User: The target is a family 3 carbonic anhydrase from Bacillota.

Target sequence, possibly a single domain: MTPEIDNSVFVAEGARVVGDVSIAKNSSIWYNTVVRGDINPIKIGQYTNIQDNCTVHVMYDFPCLIGDYVTVGHNVILHGCTVAANCLIGMGAILLGYAEIGENCIIGAGSLITERKRIPHNSLVMGSPGKIIRQVSPEEIEAIRQSALTYAELAQNYMRSSTYYE

Starting nanobody, numbered sequentially like the target: QVQLQESGGGLVQPGGSLRLSCAASGSIFSGLNMGWYRQAPGKQRELVAAILILGITNYADSVKGRFTISRDNAKNTVYLQMNSLKPEDTAVYYCTANRPDEAFLYWGQGTQVTVSS

A model of the two together, with the target as the first chain:
């Protein structure tokens, strides 16, 4: 199975994208990140960045679905979960199988989202196990969008500087 | 902690111009997304303009073509050039900053802009 990766997507050296994976325009997969859609599919939306040293895998019976404008921080594990659009997943967070993250959420660094947990839209979640702390403000929603756009432009700069991926 | 200090506000007649400045300290300025919000009496705060770490800009529809955001990383300063000012631009203008991997915003104290005859 060959991944379907849009031509605008930056895939950093050392990243591994394997199997039934689709990645939409202006997204990026950073250094040493593994995206392995071997048992079930992985779908990654547009303007989404999966930063360094992440693991994106699936459940035995469930895919991993990541929406548009999502920022996934360093050392994050996304394991057969669903992340809706415009979320920020803080570095070191772990999202377990069948978890569902609504739109415009912030998952704090190092947080654990347990299996089958459902996080409503506009939620700030922190802790292990994760607890909803408050609603995300309109200004924070805009900042998440800006973060996604920042990483998209950064990725394009890497592509423009590299003959290897042009 | 990022600290933000605005300057350049004041009273100006319709059609006039003002240039707001915001000096940042407490973090590496070139690594911050910067922006301007404004709040008029009785209204919710609204994004006016943003300039991201790699120079991408975004403007509210109501100010496109009249306002220009820019940054000078050597001076740790973001600017808002406001031309063709209208009475509806009257508001307190707030400088904001955030790190691209965080959604929390740092806010300045605000500077008053009044557009009046």
């Amino acid at each position: 199975m060959t991944p379907e990766i849009d031509n605008s997507v930056f895939v950093a050296e050392g990243a591994r994208v394997v199997g039934d994976v689709s990645i939409a325009k202006n997204s990026s997969i950073w250094y040493n990140t593994v995206v392995r859609g071997d048992i079930n599919p992985i779908k990654i939306g547009q303007y989404t960045n999966i930063q360094d040293n992440c693991t994106v895998h699936v459940m035995y019976d469930f895919p991993c679905l990541i929406g548009d404008y999502v920022t996934v921080g360093h050392n994050v594990i996304l394991h057969g979960c669903t992340v809706a659009a415009n979320c920020l997943i803080g570095m070191g967070a772990i999202l377990l199988g069948y978890a569902e993250i609504g739109e415009n959420c912030i998952i704090g660094a190092g947080s654990l989202i347990t299996e089958r947990k459902r996080i409503p839209h506009n939620s700030l979640v922190m802790g292990s196990p994760g607890k909803i702390i408050r609603q995300v403000s309109p200004e924070e929603i805009e900042a998440i969008r800006q973060s996604a756009l920042t990483y998209a432009e950064l990725a394009q700069n890497y592509m423009r500087s590299s003959t290897y991926y042009e | 902690q990022v600290q933000l200090q605005e300057s350049g506000g004041g009273l100006v007649q319709p059609g006039g111009s003002l240039r707001l400045s915001c000096a940042a300290s407490g973090s590496i300025f070139s690594g911050l997304n910067m922006g301007w919000y404004r709040q008029a009496p009785g209204k919710q705060r609204e994004l006016v303009a943003a300039i991201l770490i790699l120079g991408i800009t975004n403007y509210a529809d109501s100010v496109k073509g009249r306002f220009t955001i820019s940054r000078d990383n050597a001076k740790n300063t973001v600017y808002l050039q406001m031309n063709s000012l209208k009475p509806e631009d009257t508001a307190v203008y707030y400088c904001t900053a955030n790190r691209p991997d965080e959604a929390f915003l740092y806010w300045g104290q605000g500077t008053q802009v009044t557009v009046s005859s």

Reply: All structures here are computed, as is every verdict on whether binding rises, falls or holds, and nothing is measured.

User: Is the nanobody a worse binder after N to Y at position 33 and I to Q at 56?

Reply: Yes, it is predicted to bind far worse. Originally, N33 hydrogen-bonds to target T150 and I56 rests against target E153. The mutant has no reliable docked structure, so the cause is unclear. The starting design remains the parent sequence.

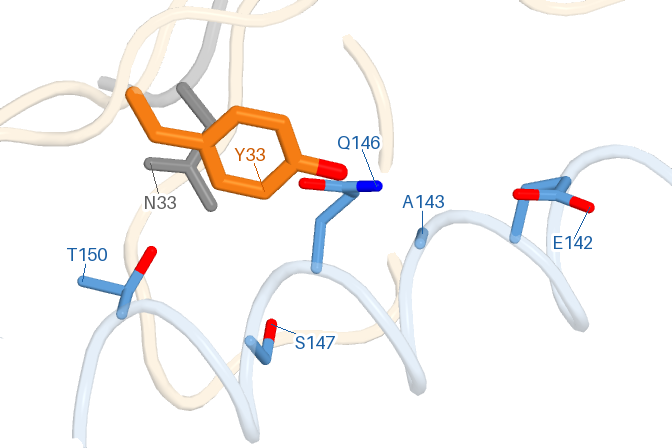
N to Y at 33 near target Q146, S147 and T150, with the old side chain gray, the new orange and the target blue. The close-ups each come from a single predicted structure, whose polar contacts are dashed; the text goes by what most predictions agree on, which may be fewer bonds.

User: What happens to binding with N to I at 33 and I to T at 56?

Reply: Predicted binding improves, making this the parent sequence. In CDR1, I33 trades the hydrogen bond for packing against target Q146. In CDR2, T56 keeps touching target E153 and adds backbone and side-chain hydrogen bonds, its hydroxyl suiting a carboxylate. Either mutation could be responsible.

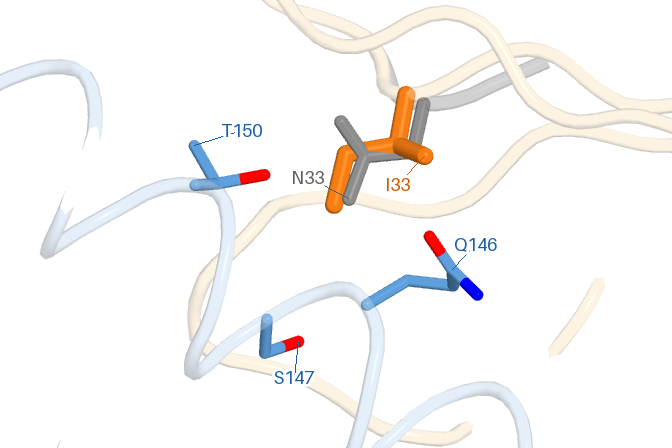
N to I at 33, with target Q146, S147 and T150.

User: Would I to D at 53 with R to L at 99 improve our hit?

Reply: No, a large setback is predicted. I53 lies against target T150 and L154, whereas D53 makes no lasting contact. Either residue at 99 only grazes target S147. Replacing hydrophobic packing with a charge near target E153 may be the cost.

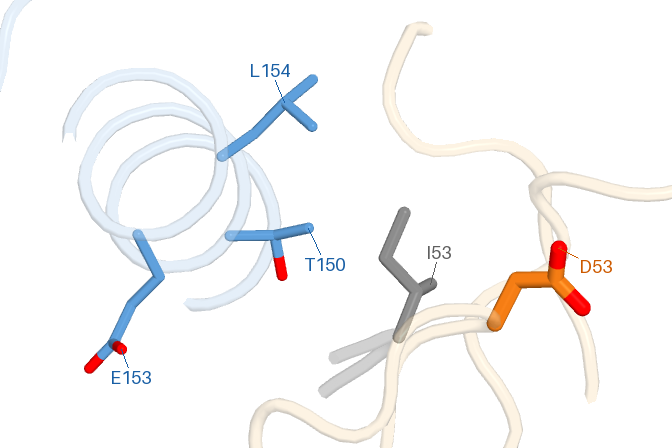
I to D at 53, with target T150, E153 and L154.

User: Evaluate L to H at 54 with A to R at 103.

Reply: This mutant probably falls far short of the parent sequence. L54 nestles against target E153, L154 and N157, and CDR3's A103 against target I106 and E140. Arginine may be too bulky there, but without a dependable model neither mutation can be singled out.

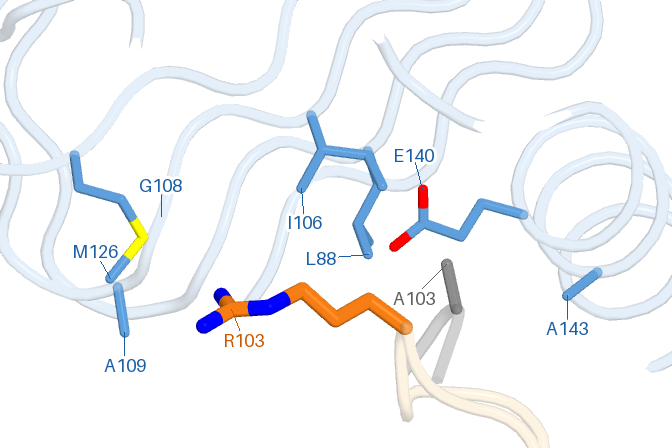
A to R at 103, with target L88, I106, E140 and A143.

User: Is it true that L to R at 105 leaves binding unaffected?

Reply: No, predicted binding drops. L105 touches target E139 and A143. R105 retains A143 and hydrogen-bonds to the target's Q146 and E139 backbone. Binder D101 gains hydrogen bonds too, but binder A50, N58 and P100 lose contacts, so the rearrangement may cost more than it brings.

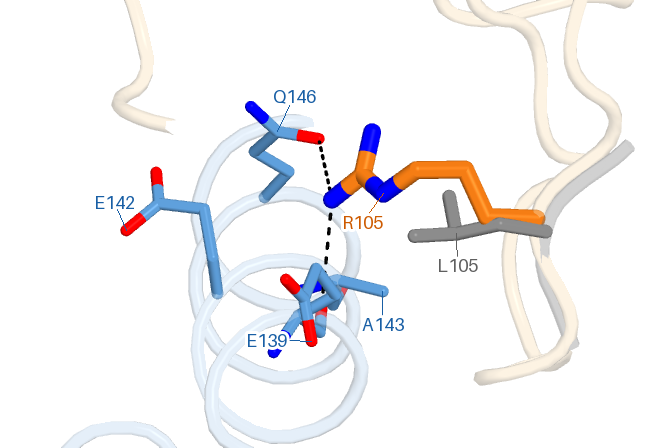
L to R at 105, with target E139, E142, A143 and Q146.

User: Is binding worse after L to M at 54 and N to E at 58?

Reply: No, it is expected to be about the same, and the parent sequence stands. M54, still hydrophobic, packs against target E153 and N157 but loses L154 and a backbone hydrogen bond. E58 exchanges a hydrogen bond to target Q146 for a salt bridge with target R145, perhaps offset by repulsion from target E142.

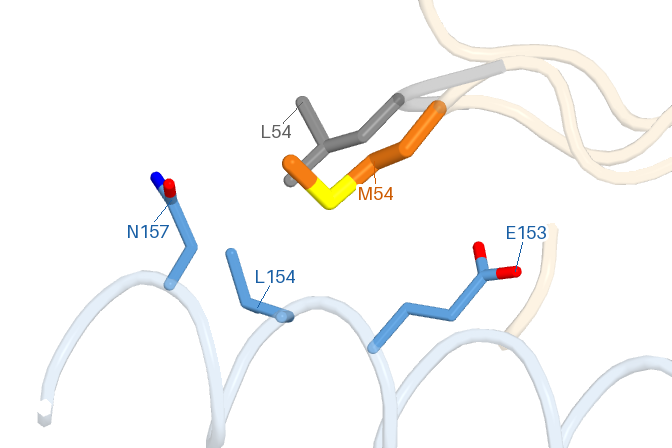
L to M at 54, with target E153, L154 and N157.

User: What happens with P to N at 100?

Reply: Predicted binding deteriorates sharply. Like proline, N100 makes a backbone hydrogen bond to target S147 and leans on target T150, so the contacts do not explain it. Proline's rigidity may hold CDR3 in shape.

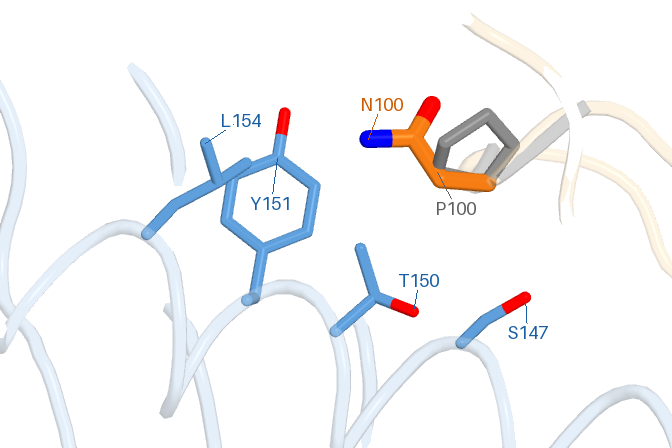
P to N at 100, with target S147, T150 and Y151.

User: Would L to V at 52 with L to H at 54 be an improvement?

Reply: No, it is a major predicted setback. In the parent sequence, L52 touches target L149, and L54 covers target E153, L154 and N157. The mutant cannot be placed with confidence. Histidine at 54 is again suspect, though never tested alone.

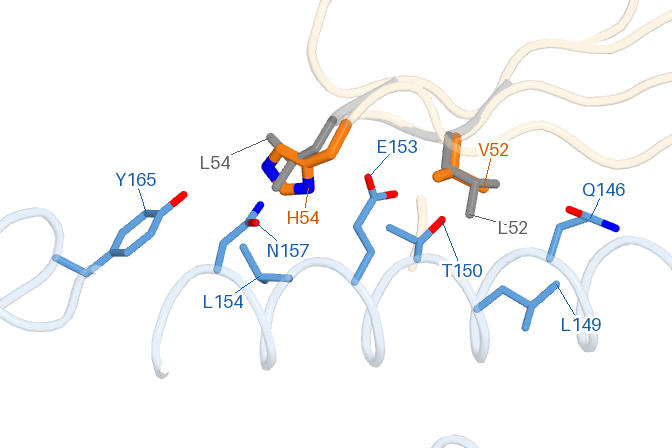
L to V at 52 and L to H at 54, with target L149, E153, L154 and N157.

User: Evaluate T to R at 56 with P to T at 100.

Reply: It probably underperforms the parent sequence by a wide margin. Despite its complementary charge, R56 keeps only the backbone hydrogen bond to target E153. T100 preserves proline's contacts with target S147 and T150, but losing the rigid ring may again hurt.

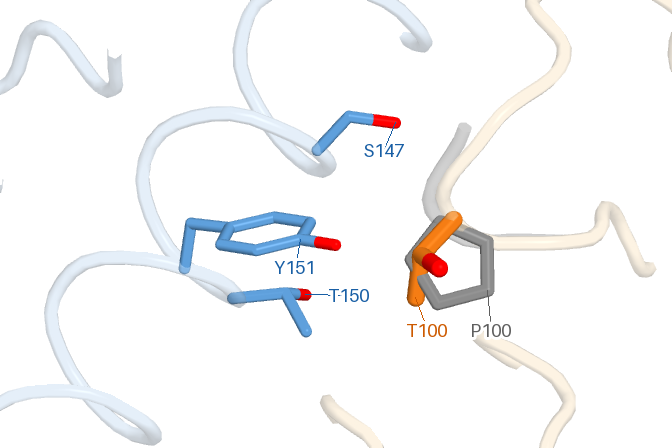
P to T at 100, with target S147, T150 and Y151.

User: Is binding unaffected by I to D at 28 with T to A at 57?

Reply: No, predicted binding rises, and this becomes the parent sequence. Neither position steadily touches the target before or after, so any effect is presumably indirect. Binder I33 and L52 now pack against target T150 in place of binder I53, and L52 also reaches target E153.

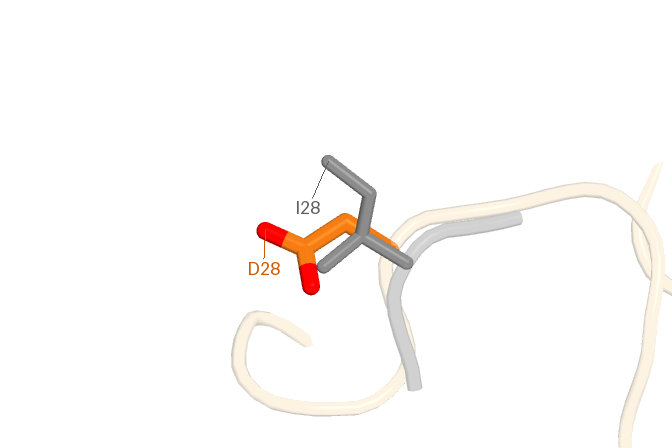
I to D at 28, with no target residue close enough to draw.

User: Is it a worse binder after L to N at 52 and L to E at 54?

Reply: Yes, far worse by prediction, with no trustworthy binding arrangement. The leucines cover a helical stretch of the target from L149 to N157. Polar replacements plausibly forfeit that packing, and E54 could repel target E153.

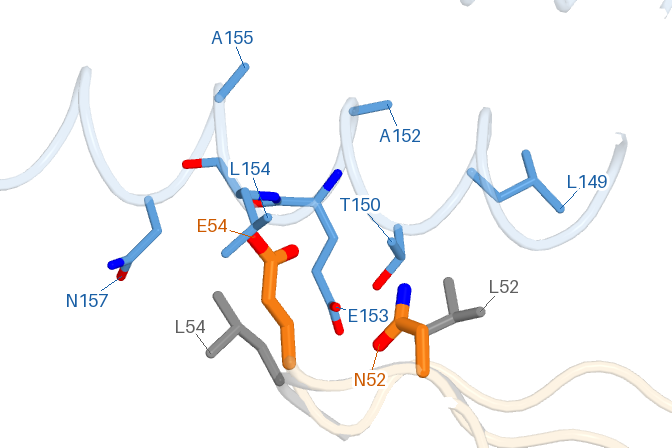
L to N at 52 and L to E at 54, laid onto the earlier design's pose near target L149, E153 and L154.

User: What happens with L to I at 52 alone?

Reply: Computed binding falls steeply. I52 still touches target T150 and E153 but loses L149, while binder I53 and L54 each lose a backbone hydrogen bond. Branching nearer the backbone may disturb the loop, suggesting that shape matters as well as hydrophobicity.

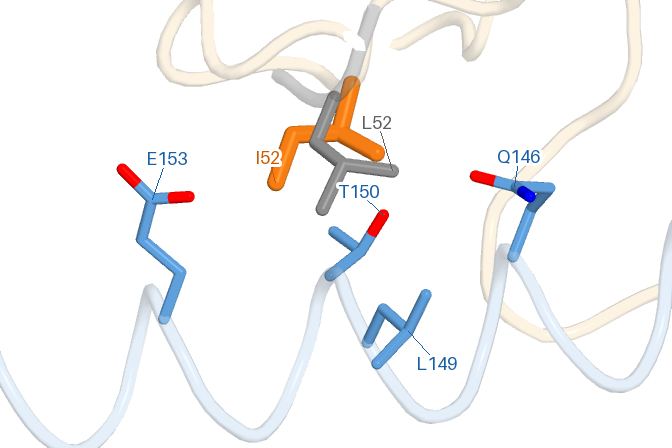
L to I at 52, with target L149, T150 and E153.

User: Would I to K at 53 with P to Q at 100 improve our hit?

Reply: No, a severe setback is expected. In the parent sequence, I53 makes a backbone hydrogen bond to target T150, and P100 contacts target S147, T150 and Y151. No convincing complex emerges, though losing proline could suffice to explain the drop.

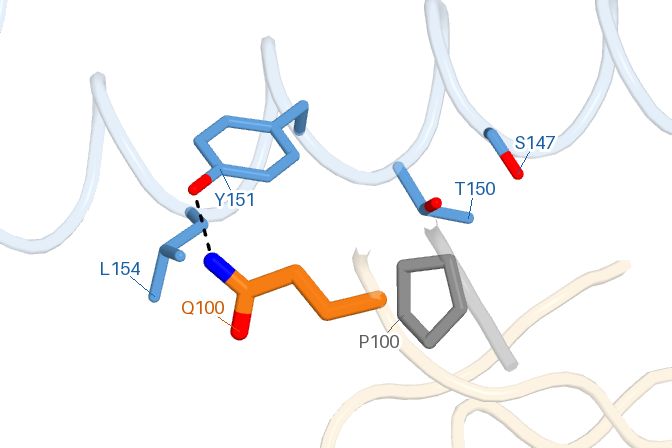
P to Q at 100, with target S147, T150 and Y151.

User: Evaluate N to Q at 98.

Reply: It probably outperforms the parent sequence, and takes its place. N98 only brushes target A143 and S147. Q98 packs against A143 and hydrogen-bonds to its backbone and to S147. The extra methylene apparently brings the amide within reach.

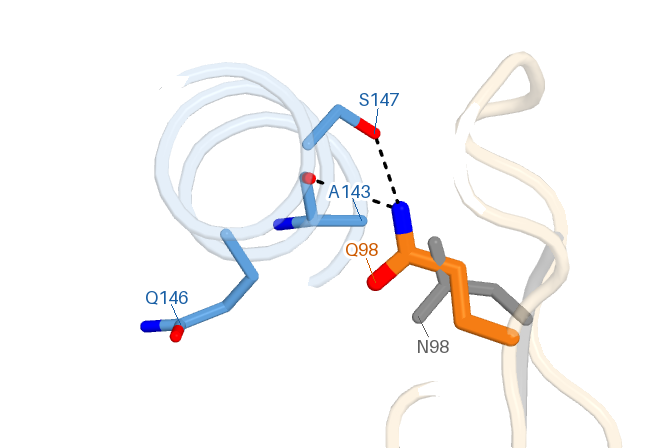
N to Q at 98, with target A143, Q146 and S147.

User: Is it true that L to Y at 52 with L to A at 54 leaves binding unaffected?

Reply: No, predicted binding drops greatly. Y52 adds target Q146 to leucine's contacts, but binder A50 and N58 lose their hold on it, possibly through crowding. The short A54 keeps target E153 while losing L154 and N157.

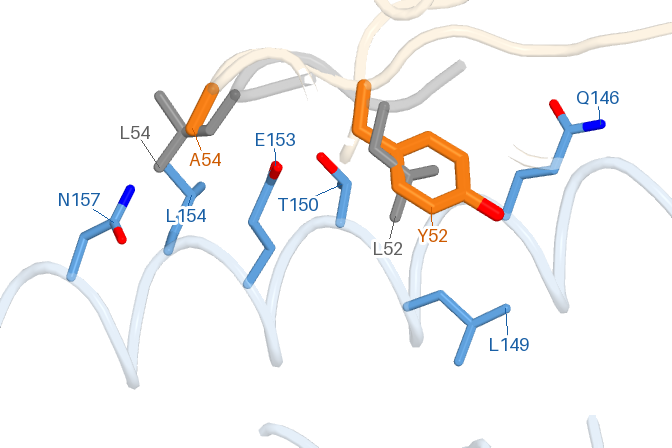
L to Y at 52 and L to A at 54, with target Q146, E153, L154 and N157.

User: Is binding worse after L to K at 105?

Reply: No, it is modelled as about the same, so leucine stays. K105 keeps target A143 and trades packing on target E139 for a salt bridge with target E142, which binder Y37 now contacts too. Unlike arginine, lysine seems to fit without displacing other contacts.

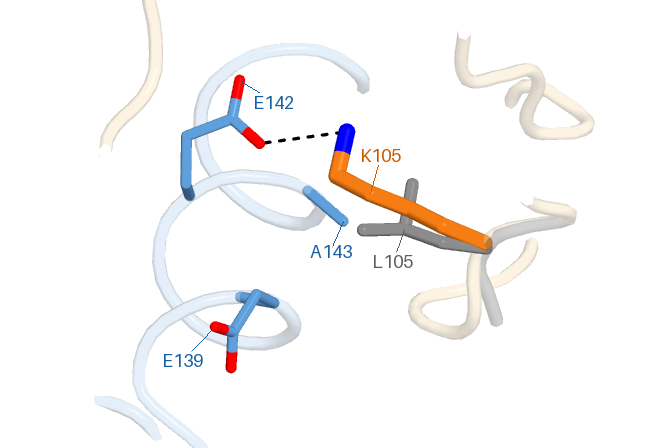
L to K at 105, with target E139, E142 and A143.

User: What happens with T to I at 56 and E to W at 102?

Reply: Binding probably stays level, and the parent sequence is kept. I56 loses the side-chain hydrogen bond to target E153 but retains the packing and backbone bond, so the hydroxyl may be dispensable. W102, like glutamate, merely skims target L88 and S147.

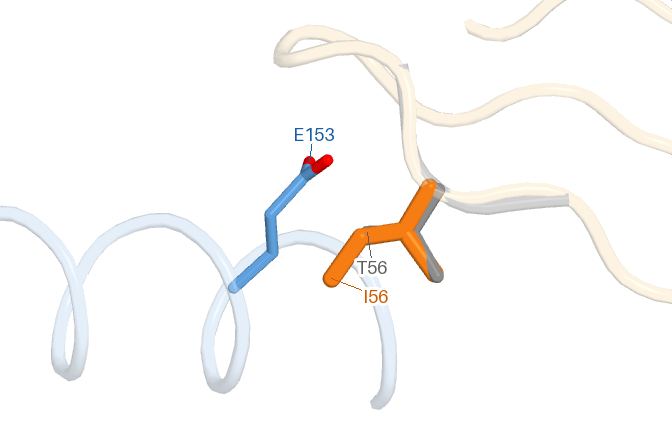
T to I at 56, with target E153.

User: Which design is best overall, and what does this target want?

Reply: The best carries I to D at 28, N to I at 33, I to T at 56, T to A at 57 and N to Q at 98. It is predicted to bind far better than the start, with a confidently modelled interface.

Final sequence: QVQLQESGGGLVQPGGSLRLSCAASGSDFSGLIMGWYRQAPGKQRELVAAILILGTANYADSVKGRFTISRDNAKNTVYLQMNSLKPEDTAVYYCTAQRPDEAFLYWGQGTQVTVSS

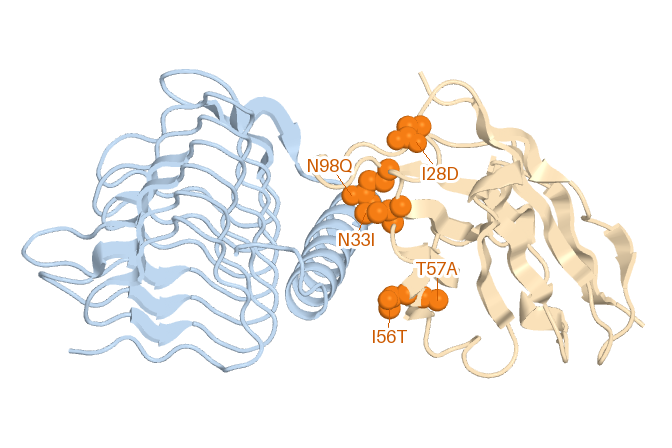
The final complex, with the target pale blue, the binder pale orange and side chains that differ from the start as orange spheres.

The predictions favor a close fit along the target's helical surface from E139 to N157. In CDR2, they favor leucine at 52, isoleucine at 53, a sizeable hydrophobic residue at 54 and threonine or isoleucine at 56, with backbone hydrogen bonds converging on target E153. Binder I33 covers target Q146 and T150. In CDR3, they favor glutamine at 98 to reach target A143 and S147, proline at 100, the small A103, and leucine or lysine at 105. Framework residues Y37, R45 and W107 meet target E139, with R45 forming a salt bridge.

The predictions disfavor replacing binder P100, reshaping L52 or putting arginine at 105. Paired mutations argue more tentatively against charges at 53, polar or tiny residues at 54 and bulk at 103. Although this surface is rich in glutamate, no mutant adding lysine or arginine is predicted to bind better.